# An antibody Fv against a Listeria acyl carrier protein

The surface this binder covers is one face of an early helix, plus nearby loops, on the acyl carrier protein of Listeria booriae. All structures and binding effects here are inferred by computation, not observed.

Target: MKNNIDNIIIKAIEKVTRNYNVLELNEDDTLEAFGIKSILLFSFITELESSLNIEFNPIDISPLNFESISAVRLLIKKYVTSI

Starting Fv: VH: QVQLQESGPGLVKPSETLSLTCTVSGGSLNGYRTYGGWIRQPPGKGLEWIGSISPSGTANYNPSLKSRVTISVDTSKNQFSLKMNSMTAADTAVYYCARIKAISSSEDDPSPSSLVLYWGQGTLVTVSS VL: QSALTQPPSVSGAPGQRVAISCTGSSAITGAGFVAHWYQQLPRTAPKLLIYGNTNRRSGVPDRFSGSQSGTSASLVITGLQPEDEADYFCQSNDHSLNALVFGTGTKVTVL

The two are predicted to dock like this:
């Protein structure tokens, strides 16, 4: 799969929030701005794991790694480039 | 940053075929709910959508142009192309390649709305003998 | 004829408000009217301003706003600036033809 991290993030946001108006991901965007907060964050993480065929280490599931789009991109890169 | 660049001849003789290529940089053609597209604008006039193509090669065309237009995609080169047969003076226009994005208002939207997210800078094609 | 109709021109002095209407035919509005708006500065490519009727693209000033009601959409520019002088196009989809349709275009003149 070509590296298309943003497409995976957008698809996960759409599936979890049912907000199909996600146009693009800006670096400073928060997940909360897209409607991912509280219990939906767990669903978002699960959707990322399914889409990437990975399992995040529990220590990586932290508020800091999911506070912004840029943080989520960095976390995903850690797992897709570590093989 | 995604950028699109048109390439091809600026002058086409009447009855000949226009051939344009759009090269995408700063991103992949394989985008979620994204399409390559072609839009033209005669000098001093409005915008006309010519057609769109999915990364898998499925194309949709403006019905008024469909009989003489072919759009194709080459994902290995991150490019898509336009061929338009039987050019006339009425086809003189600025031709833009485009990256089109589909969005929806709800999960079961049977008619998603498509918009132009990124535009190339445009290339003037003049049809003249 | 055109499925999306706009006034040919509107004008205003700096600081004033201008509004641009975009009225769609049933082929455009039958499944619910969703309009997108583009600004085209002289001798440049269009750029997306407003999408999904009301959403501003990142980097677009908040003096630009969009709305939709019935078969009509509107782009409003408040606090009009000289650099807002441009052509503005609405765009939607003909769902029966799976086609993109552009409005007739509106020239905004800053007096």
């Amino acid at each position: 799969m070509k590296n298309n991290i943003d497409n995976i993030i957008i698809k996960a946001i759409e599936k979890v929030t049912r907000n199909y108006n996600v146009l693009e991901l800006n670096e400073d965007d928060t997940l909360e701005a897209f409607g991912i907060k509280s219990i939906l964050l767990f669903s978002f993480i699960t959707e990322l794991e399914s889409s990437l065929n990975i399992e995040f280490n529990p220590i990586d599931i932290s508020p800091l790694n999911f506070e912004s789009i840029s943080a989520v991109r960095l976390l995903i890169k850690k797992y897709v480039t570590s093989i | 940053q995604v950028q699109l660049q048109e390439s091809g001849p600026g002058l086409v003789k009447p009855s000949e075929t226009l051939s344009l290529t759009c090269t995408v940089s700063g991103g992949s053609l394989n985008g979620y709910r994204t399409y390559g597209g072609w839009i033209r604008q005669p000098p001093g006039k409005g915008l006309e959508w010519i057609g769109s193509i999915s990364p898998s090669g499925t194309a949709n065309y403006n019905p008024s142009l469909k009989s003489r237009v072919t759009i194709s995609v080459d994902t290995s080169k991150n490019q898509f192309s336009l061929k338009m047969n039987s050019m006339t003076a009425a086809d003189t226009a600025v031709y833009y390649c485009a990256r089109i994005k589909a969005i929806s208002s709800s999960e079961d939207d049977p008619s998603p709305s498509s918009l132009v997210l990124y535009w190339g800078q445009g290339t003037l094609v003049t049809v003249s003998s | 004829q055109s499925a999306l109709t706009q006034p040919p021109s509107v004008s205003g002095a700096p600081g004033q408000r201008v509004a641009i209407s975009c009225t769609g035919s049933s082929a455009i509005t039958g499944a619910g009217f969703v309009a997108h708006w583009y600004q085209q500065l002289p001798r440049t490519a269009p750029k997306l301003l407003i999408y999904g009727n009301t959403n501003r693209r990142s980097g677009v000033p908040d003096r630009f706003s969009g709305s939709q009601s019935g078969t009509s959409a509107s782009l409003v520019i408040t606090g009009l600036q000289p650099e807002d002088e441009a052509d503005y196009f609405c765009q939607s989809n003909d769902h029966s033809l799976n086609a993109l349709v552009f409005g007739t275009g509106t020239k905004v003149t800053v007096l």

Numbering runs sequentially along each chain. Binder residues are marked VH or VL, and unmarked residues are the target's. Each step mutates the parent sequence, the best design so far.

## Tyrosines at the interface

Q: Step 1 is VH Y32->D + VH Y118->L + VL S58->P. VH Y32, in CDR-H1, lies across N7, I10, K11 and E14, hydrogen-bonding to N7 and E14. VH Y118 hydrogen-bonds to E24, and VL S58 grazes N26. Which binds more strongly, variant or parent?

A: The parent, by prediction. The variant cannot be placed reliably, so its contacts are unknown. Aspartate plausibly suffers from losing the ring and bringing negative charge near E14.

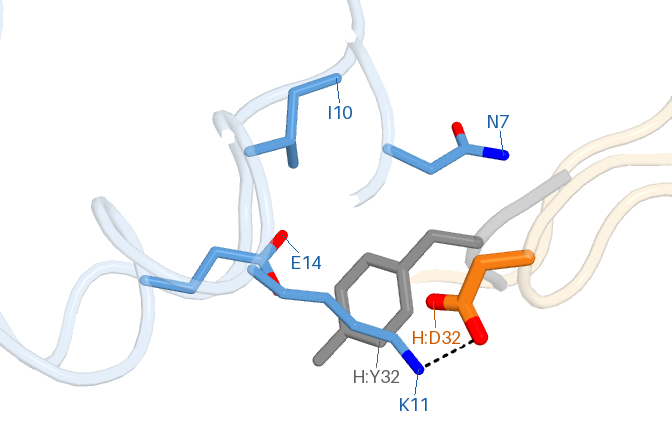
VH Y32->D beside N7, I10, K11 and E14, with the old side chain gray, the new one orange and target residues blue. The close-ups each come from a single predicted structure, whose polar contacts are dashed; the description keeps to bonds found in a majority of the models.

Q: Step 2 is VH G31->R + VH S104->D + VL Y51->F. VH G31 brushes N7, VH S104 in CDR-H3 shares a backbone hydrogen bond with Y20, and framework residue VL Y51 rests on L23. Would this compromise the binder's hold?

A: Yes, the predicted hold weakens. No dependable pose emerges to show which mutation is responsible.

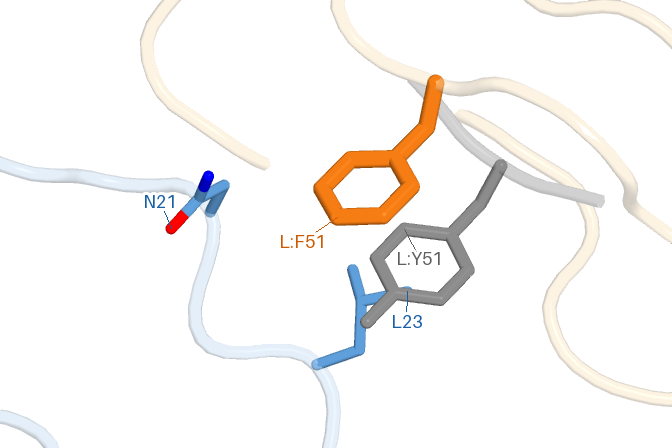
VL Y51->F with N21 and L23.

Q: Step 3 is VH G31->M + VH S105->Q + VL Y51->W. VH G31 skims N7, VH S105 has no steady contact, and VL Y51 meets L23. Is the binder less effective?

A: No, it is predicted to be more effective, and becomes the parent. VL W51 covers both N21 and L23, while VH M31 and VH Q105 touch the target only lightly. The broader ring may explain the gain, which comes despite looser contact of VH Y32 with E14 and VH I103 with N21.

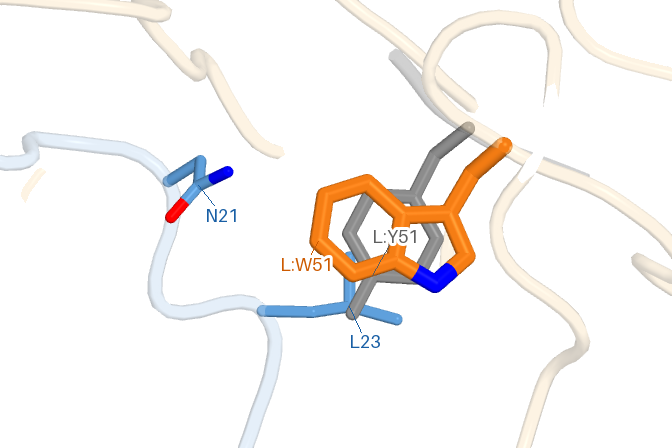
VL Y51->W with N21 and L23.

## CDR-H3 and the target loop

Q: Step 4 is VH L117->R, replacing a leucine nestled against L23. Which sequence binds more strongly?

A: The parent is predicted to be far stronger, and the variant has no reliable pose. The likely reason is that a charged group replaces a hydrophobic partner for L23, a loss that nearby E24 apparently cannot offset.

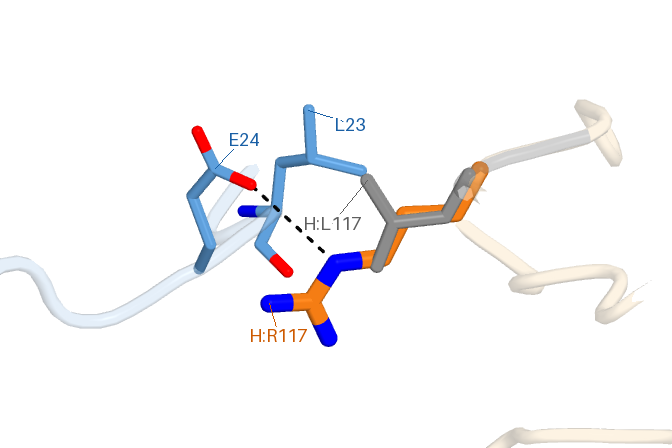
VH L117->R with L23 and E24.

Q: Step 5 is VH M31->L + VH Q105->D. The methionine grazes N7, and the glutamine grazes N19, Y20 and N21. Would the hold suffer?

A: Unlikely; the computed hold stays about the same, and the parent is kept. VH L31 still brushes N7, VH D105 brushes only Y20, and VH Y32 regains close contact with E14. Such marginal side chains probably contribute little.

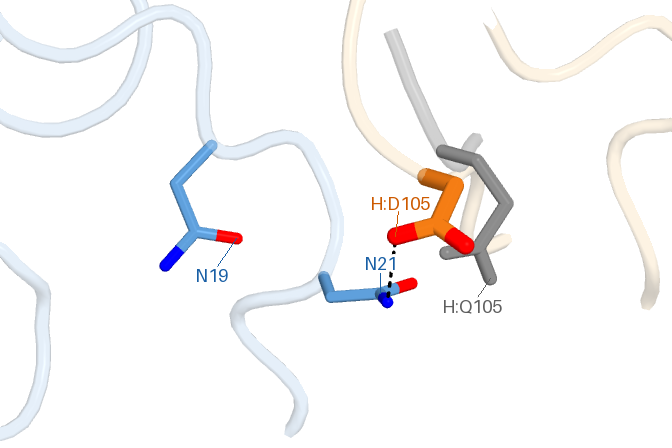
VH Q105->D with N19 and N21.

Q: Step 6 is VH K101->R + VH L117->D. Both original residues lean on L23. Does binding become less effective?

A: Yes, much less in the prediction, with no trustworthy pose. Together with step 4, this suggests that VH 117 tolerates neither charge, although the arginine may contribute.

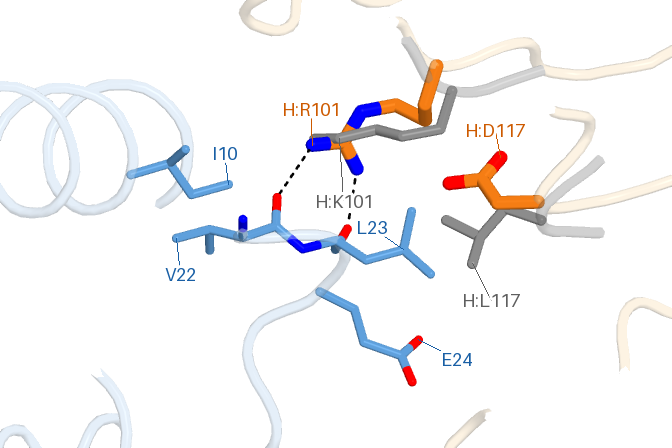
VH K101->R + VH L117->D with I10, V22, L23 and E24.

## CDR-H1 and CDR-H3 together

Q: Step 7 is VH T34->V, at a CDR-H1 position with no steady target contact. How does it rank against the parent?

A: The variant is predicted to bind more strongly and is carried forward. Valine makes no steady contact either, but VH S28 gains a backbone hydrogen bond to N3, VH M31 settles against N3, and VH Y32 against E14. Swapping a hydroxyl for a methyl may help position the loop.

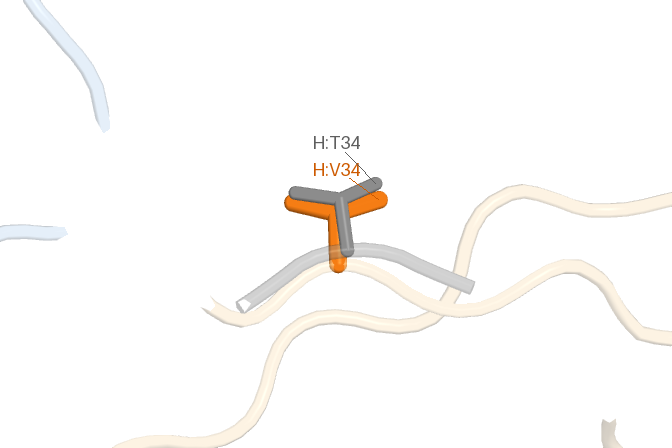
VH T34->V, with no target residue close enough to draw.

Q: Step 8 is VH S28->N + VH I103->K + VH S104->T. VH S28 touches and hydrogen-bonds to N3, VH I103 covers N21 and L23, and VH S104 bonds to the Y20 backbone. Is the hold compromised?

A: Yes, severely, in the model. Both hydrogen bonds disappear, VH K103 reaches only N21, and VH E107 leaves Y20. Lysine probably suits L23 poorly, and branched threonine may crowd the backbone pairing.

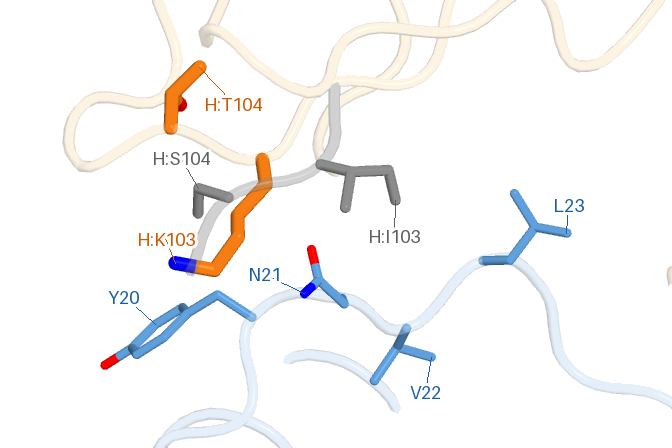
VH I103->K + VH S104->T with Y20, N21, V22 and L23.

Q: Step 9 is VH N30->D + VH K101->N. The VH N30 backbone bonds to N7, while VH K101 lies against L23 and bonds to the V22 backbone. Is the binder less effective?

A: Yes, predicted binding falls. VH D30 merely grazes N3 and N7, and VH N101 bonds to the L23 backbone instead, perhaps being too short to reach V22. VH L117 and VH Y118 gain contacts with E24, but hydrogen bonds to N3 and Y20 go, as does the VL L48 contact with L23.

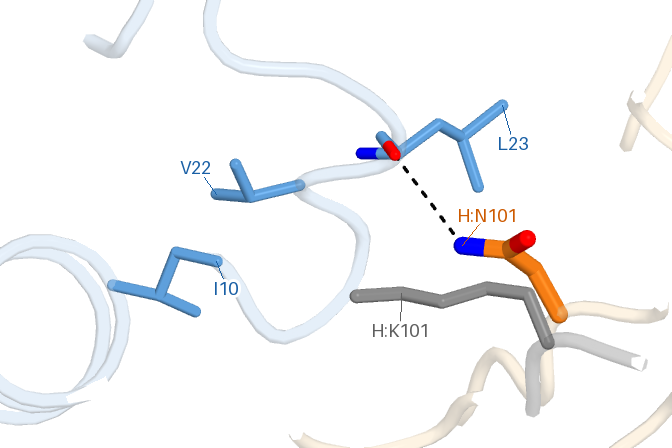
VH K101->N with I10, V22 and L23.

Q: Step 10 is VH N30->D + VH S104->G + VL S58->T. The VH residues make backbone bonds to N7 and Y20, respectively, and VL S58 in CDR-L2 skims N26. Which sequence binds more strongly?

A: The variant is computed to be stronger and becomes the parent. Both backbone bonds survive, and VL T58 sits against N26 and hydrogen-bonds to it, though VH I103 and VH E107 lose close contacts. The N26 bond or glycine's flexibility could explain the gain. VH D30 is evidently tolerable, pointing to VH N101 as the likelier problem in step 9.

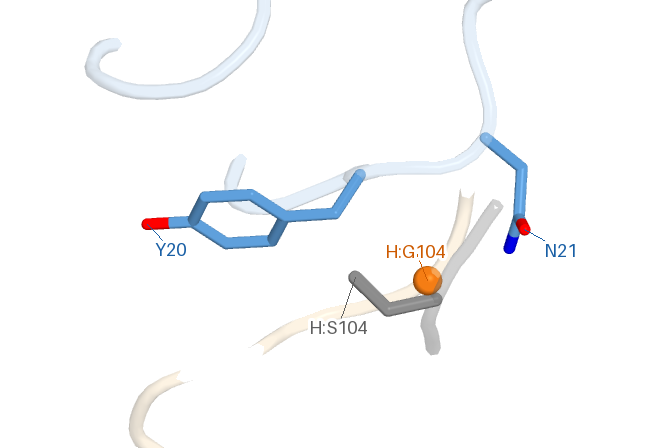
VH S104->G with Y20 and N21.

Q: Step 11 is VH D30->L + VH K101->P. The VH D30 backbone bonds to N7, and VH K101 rests on L23. Would the hold be compromised?

A: Yes, the predicted loss is large. VH L30 gives up the N7 bond and only brushes N4. VH P101 still meets L23, but proline cannot donate a hydrogen bond and may distort CDR-H3.

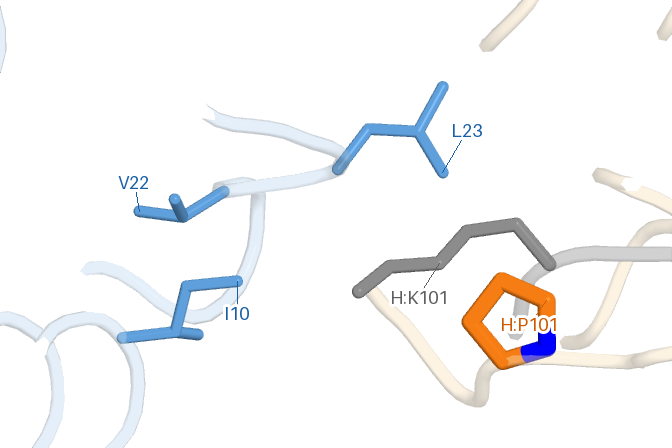
VH K101->P with I10, V22 and L23.

## The helix face and neighbouring loop

Q: Step 12 is VH Y32->M + VH G104->V + VL W51->R. The tyrosine spans N7, I10, K11 and E14, the glycine bonds to the Y20 backbone, and the tryptophan covers N21 and L23. Is binding less effective?

A: Yes, far less by prediction. VH M32 keeps only N7 and I10, and VH V104 touches Y20 without the backbone bond. VL R51 stays on L23 and bonds to the N21 backbone. VH Y118 gains a bond to E24, but VL T58 loses N26. Removing two rings and adding a branched side chain could each be costly.

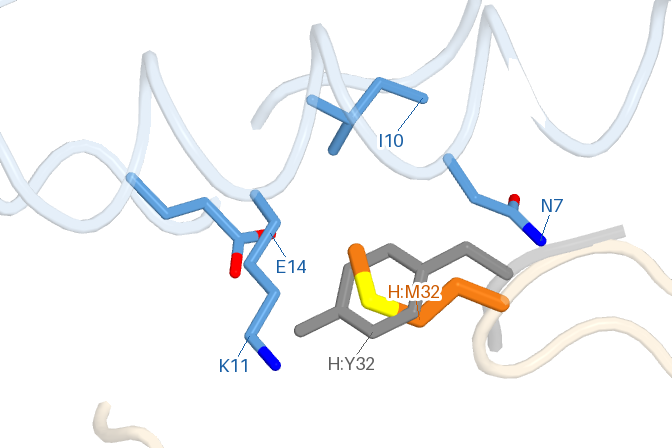
VH Y32->M with N7, I10, K11 and E14.

Q: Step 13 is VH S28->G + VH Y32->N. The serine touches and bonds to N3, and the tyrosine lies along the helix from N7 to E14. Which sequence binds more strongly?

A: The model favors the parent. Hydrogen bonds to N3, N7 and E14 all persist, yet VH G28 no longer presses against N3, and VH N32 rests only on K11. Surface coverage therefore seems to matter alongside hydrogen bonding.

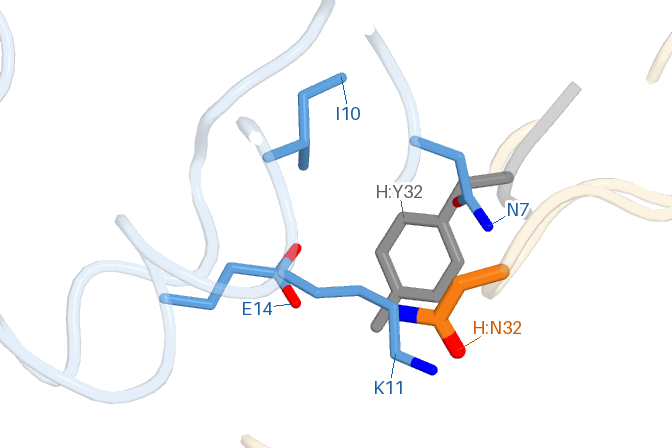
VH Y32->N with N7, I10, K11 and E14.

Q: Step 14 is VH G27->S + VH I103->L. The glycine grazes N3, and the isoleucine now only skims Y20, N21 and V22. Would the hold suffer?

A: Unlikely; it is predicted to tighten, and this becomes the parent. VH S27 has no steady contact, whereas VH L103 fits against N21 and L23. Leucine branches farther from the backbone and may reach them more easily, though its effect is not isolated.

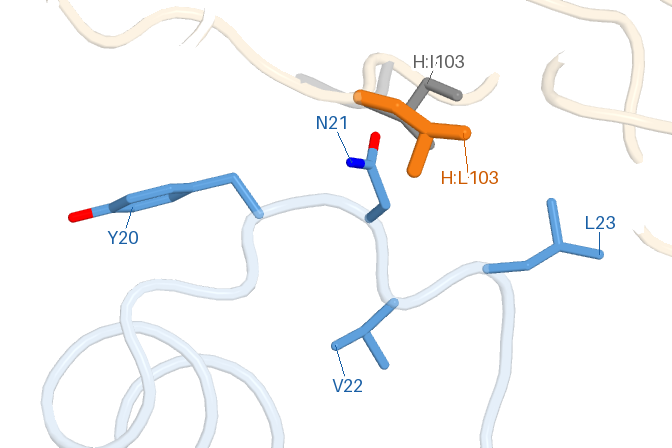
VH I103->L with Y20, N21, V22 and L23.

Q: Step 15 is VH R33->K + VH L103->W + VH S106->R. VH R33 forms a salt bridge with E14, VH L103 covers N21 and L23, and VH S106 rests on Y20. Is the binder less effective?

A: Yes, computed binding declines. The salt bridge survives and VH S28 adds a bond to N3. However, VH W103 misses L23, VH R106 only grazes Y20, and VH K101 loses its V22 bond. The bulkier residues may fit this loop poorly.

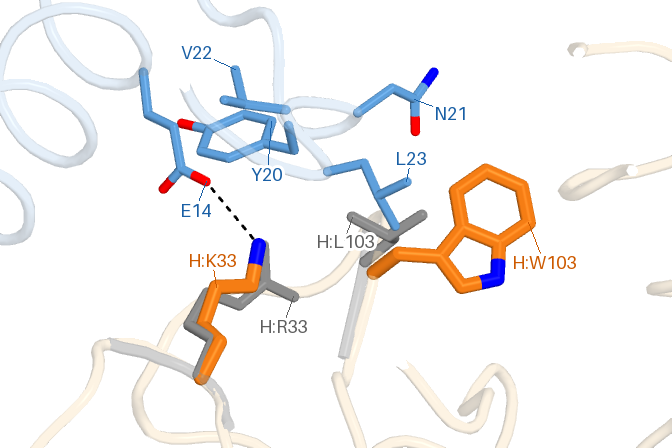
VH L103->W + VH R33->K with E14, Y20, N21, V22 and L23.

Q: Step 16 is VH M31->L + VH Y32->Q. The methionine brushes N3 and N7, and the tyrosine covers the helix face. Which sequence binds more strongly?

A: The parent, by a wide predicted margin. VH L31 sits closer to N3 and N7, but VH Q32 just skims N7 and K11, and hydrogen bonds to N3, N7, E14 and V22 vanish. Since step 5 tolerates VH L31, losing the tyrosine is the likelier cause.

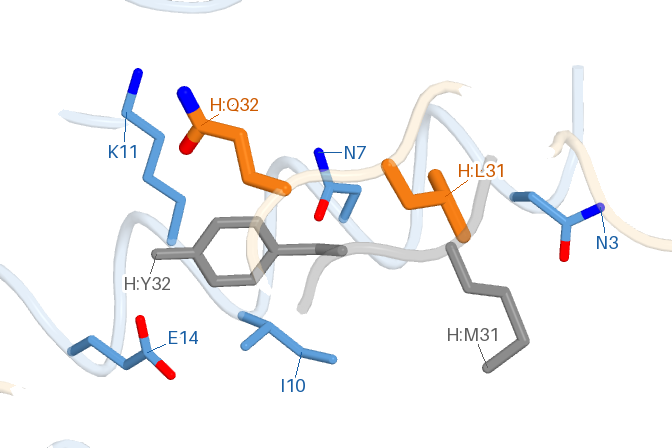
VH Y32->Q + VH M31->L with N3, N7, I10, K11 and E14.

Q: Step 17 is VH Y32->R + VH K101->V + VL R57->K. The tyrosine spans the helix, VH K101 bonds to the V22 backbone, and VL R57 forms a salt bridge with E24. Is the hold compromised?

A: Yes, greatly in the prediction, and the pose shifts. VH R32 pairs with E14 but comes close to positively charged K11, which probably repels it. VH V101 lacks the V22 bond. VL K57 keeps its salt bridge, while VL L48 leaves L23 and VL T58 leaves N26.

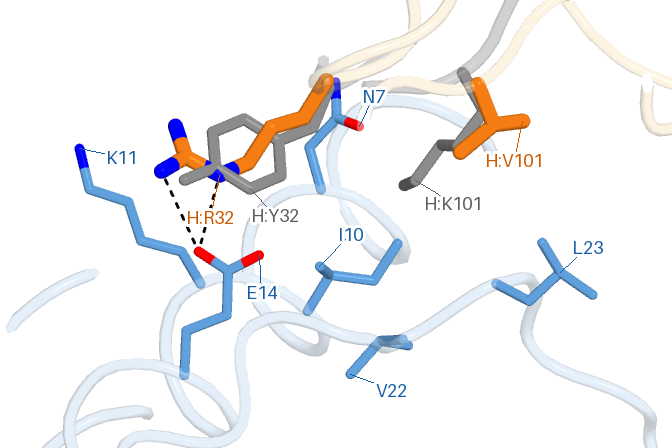
VH Y32->R + VH K101->V with N7, I10, K11, E14, V22 and L23.

## The whole interface

The best design comes from step 14 and accumulates the mutations of steps 3, 7, 10 and 14. It is predicted to bind far better than the start, with a confidently modelled interface.

Final Fv: VH: QVQLQESGPGLVKPSETLSLTCTVSGSSLDMYRVYGGWIRQPPGKGLEWIGSISPSGTANYNPSLKSRVTISVDTSKNQFSLKMNSMTAADTAVYYCARIKALGQSEDDPSPSSLVLYWGQGTLVTVSS VL: QSALTQPPSVSGAPGQRVAISCTGSSAITGAGFVAHWYQQLPRTAPKLLIWGNTNRRTGVPDRFSGSQSGTSASLVITGLQPEDEADYFCQSNDHSLNALVFGTGTKVTVL

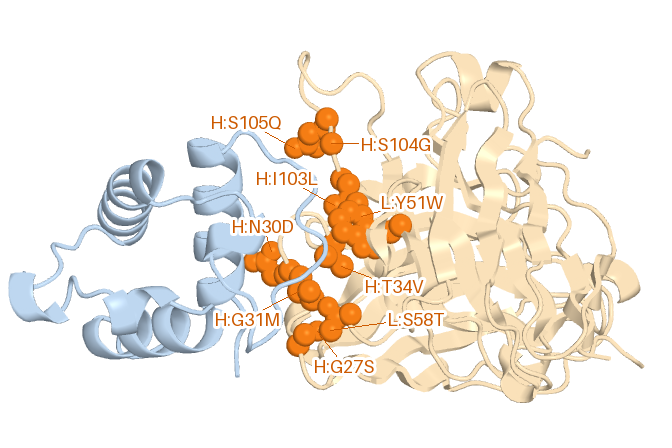
The final complex, with the target pale blue, the binder pale orange and side chains differing from the start as orange spheres.

On the helix, the predictions favor tyrosine at VH 32, whose ring covers N7, I10 and K11 while it hydrogen-bonds to E14. A positive residue at VH 33 pairs with E14, and the VH 28 and VH 30 backbones engage N3 and N7. Valine at VH 34 appears to help indirectly.

Around L23, they favor hydrophobic partners: leucines at VH 103, VH 115, VH 117 and VL 48, and tryptophan at VL 51. Polar contacts complete the interface, with VH K101 bonding to V22, a small VH 104 pairing with the Y20 backbone, VL R57 meeting E24 and VL T58 meeting N26.

The predictions disfavor charge at VH 117 and, less certainly because the mutations come in groups, replacing VH Y32 or VH K101, branching at VH 104, and a charged or very bulky side chain at VH 103.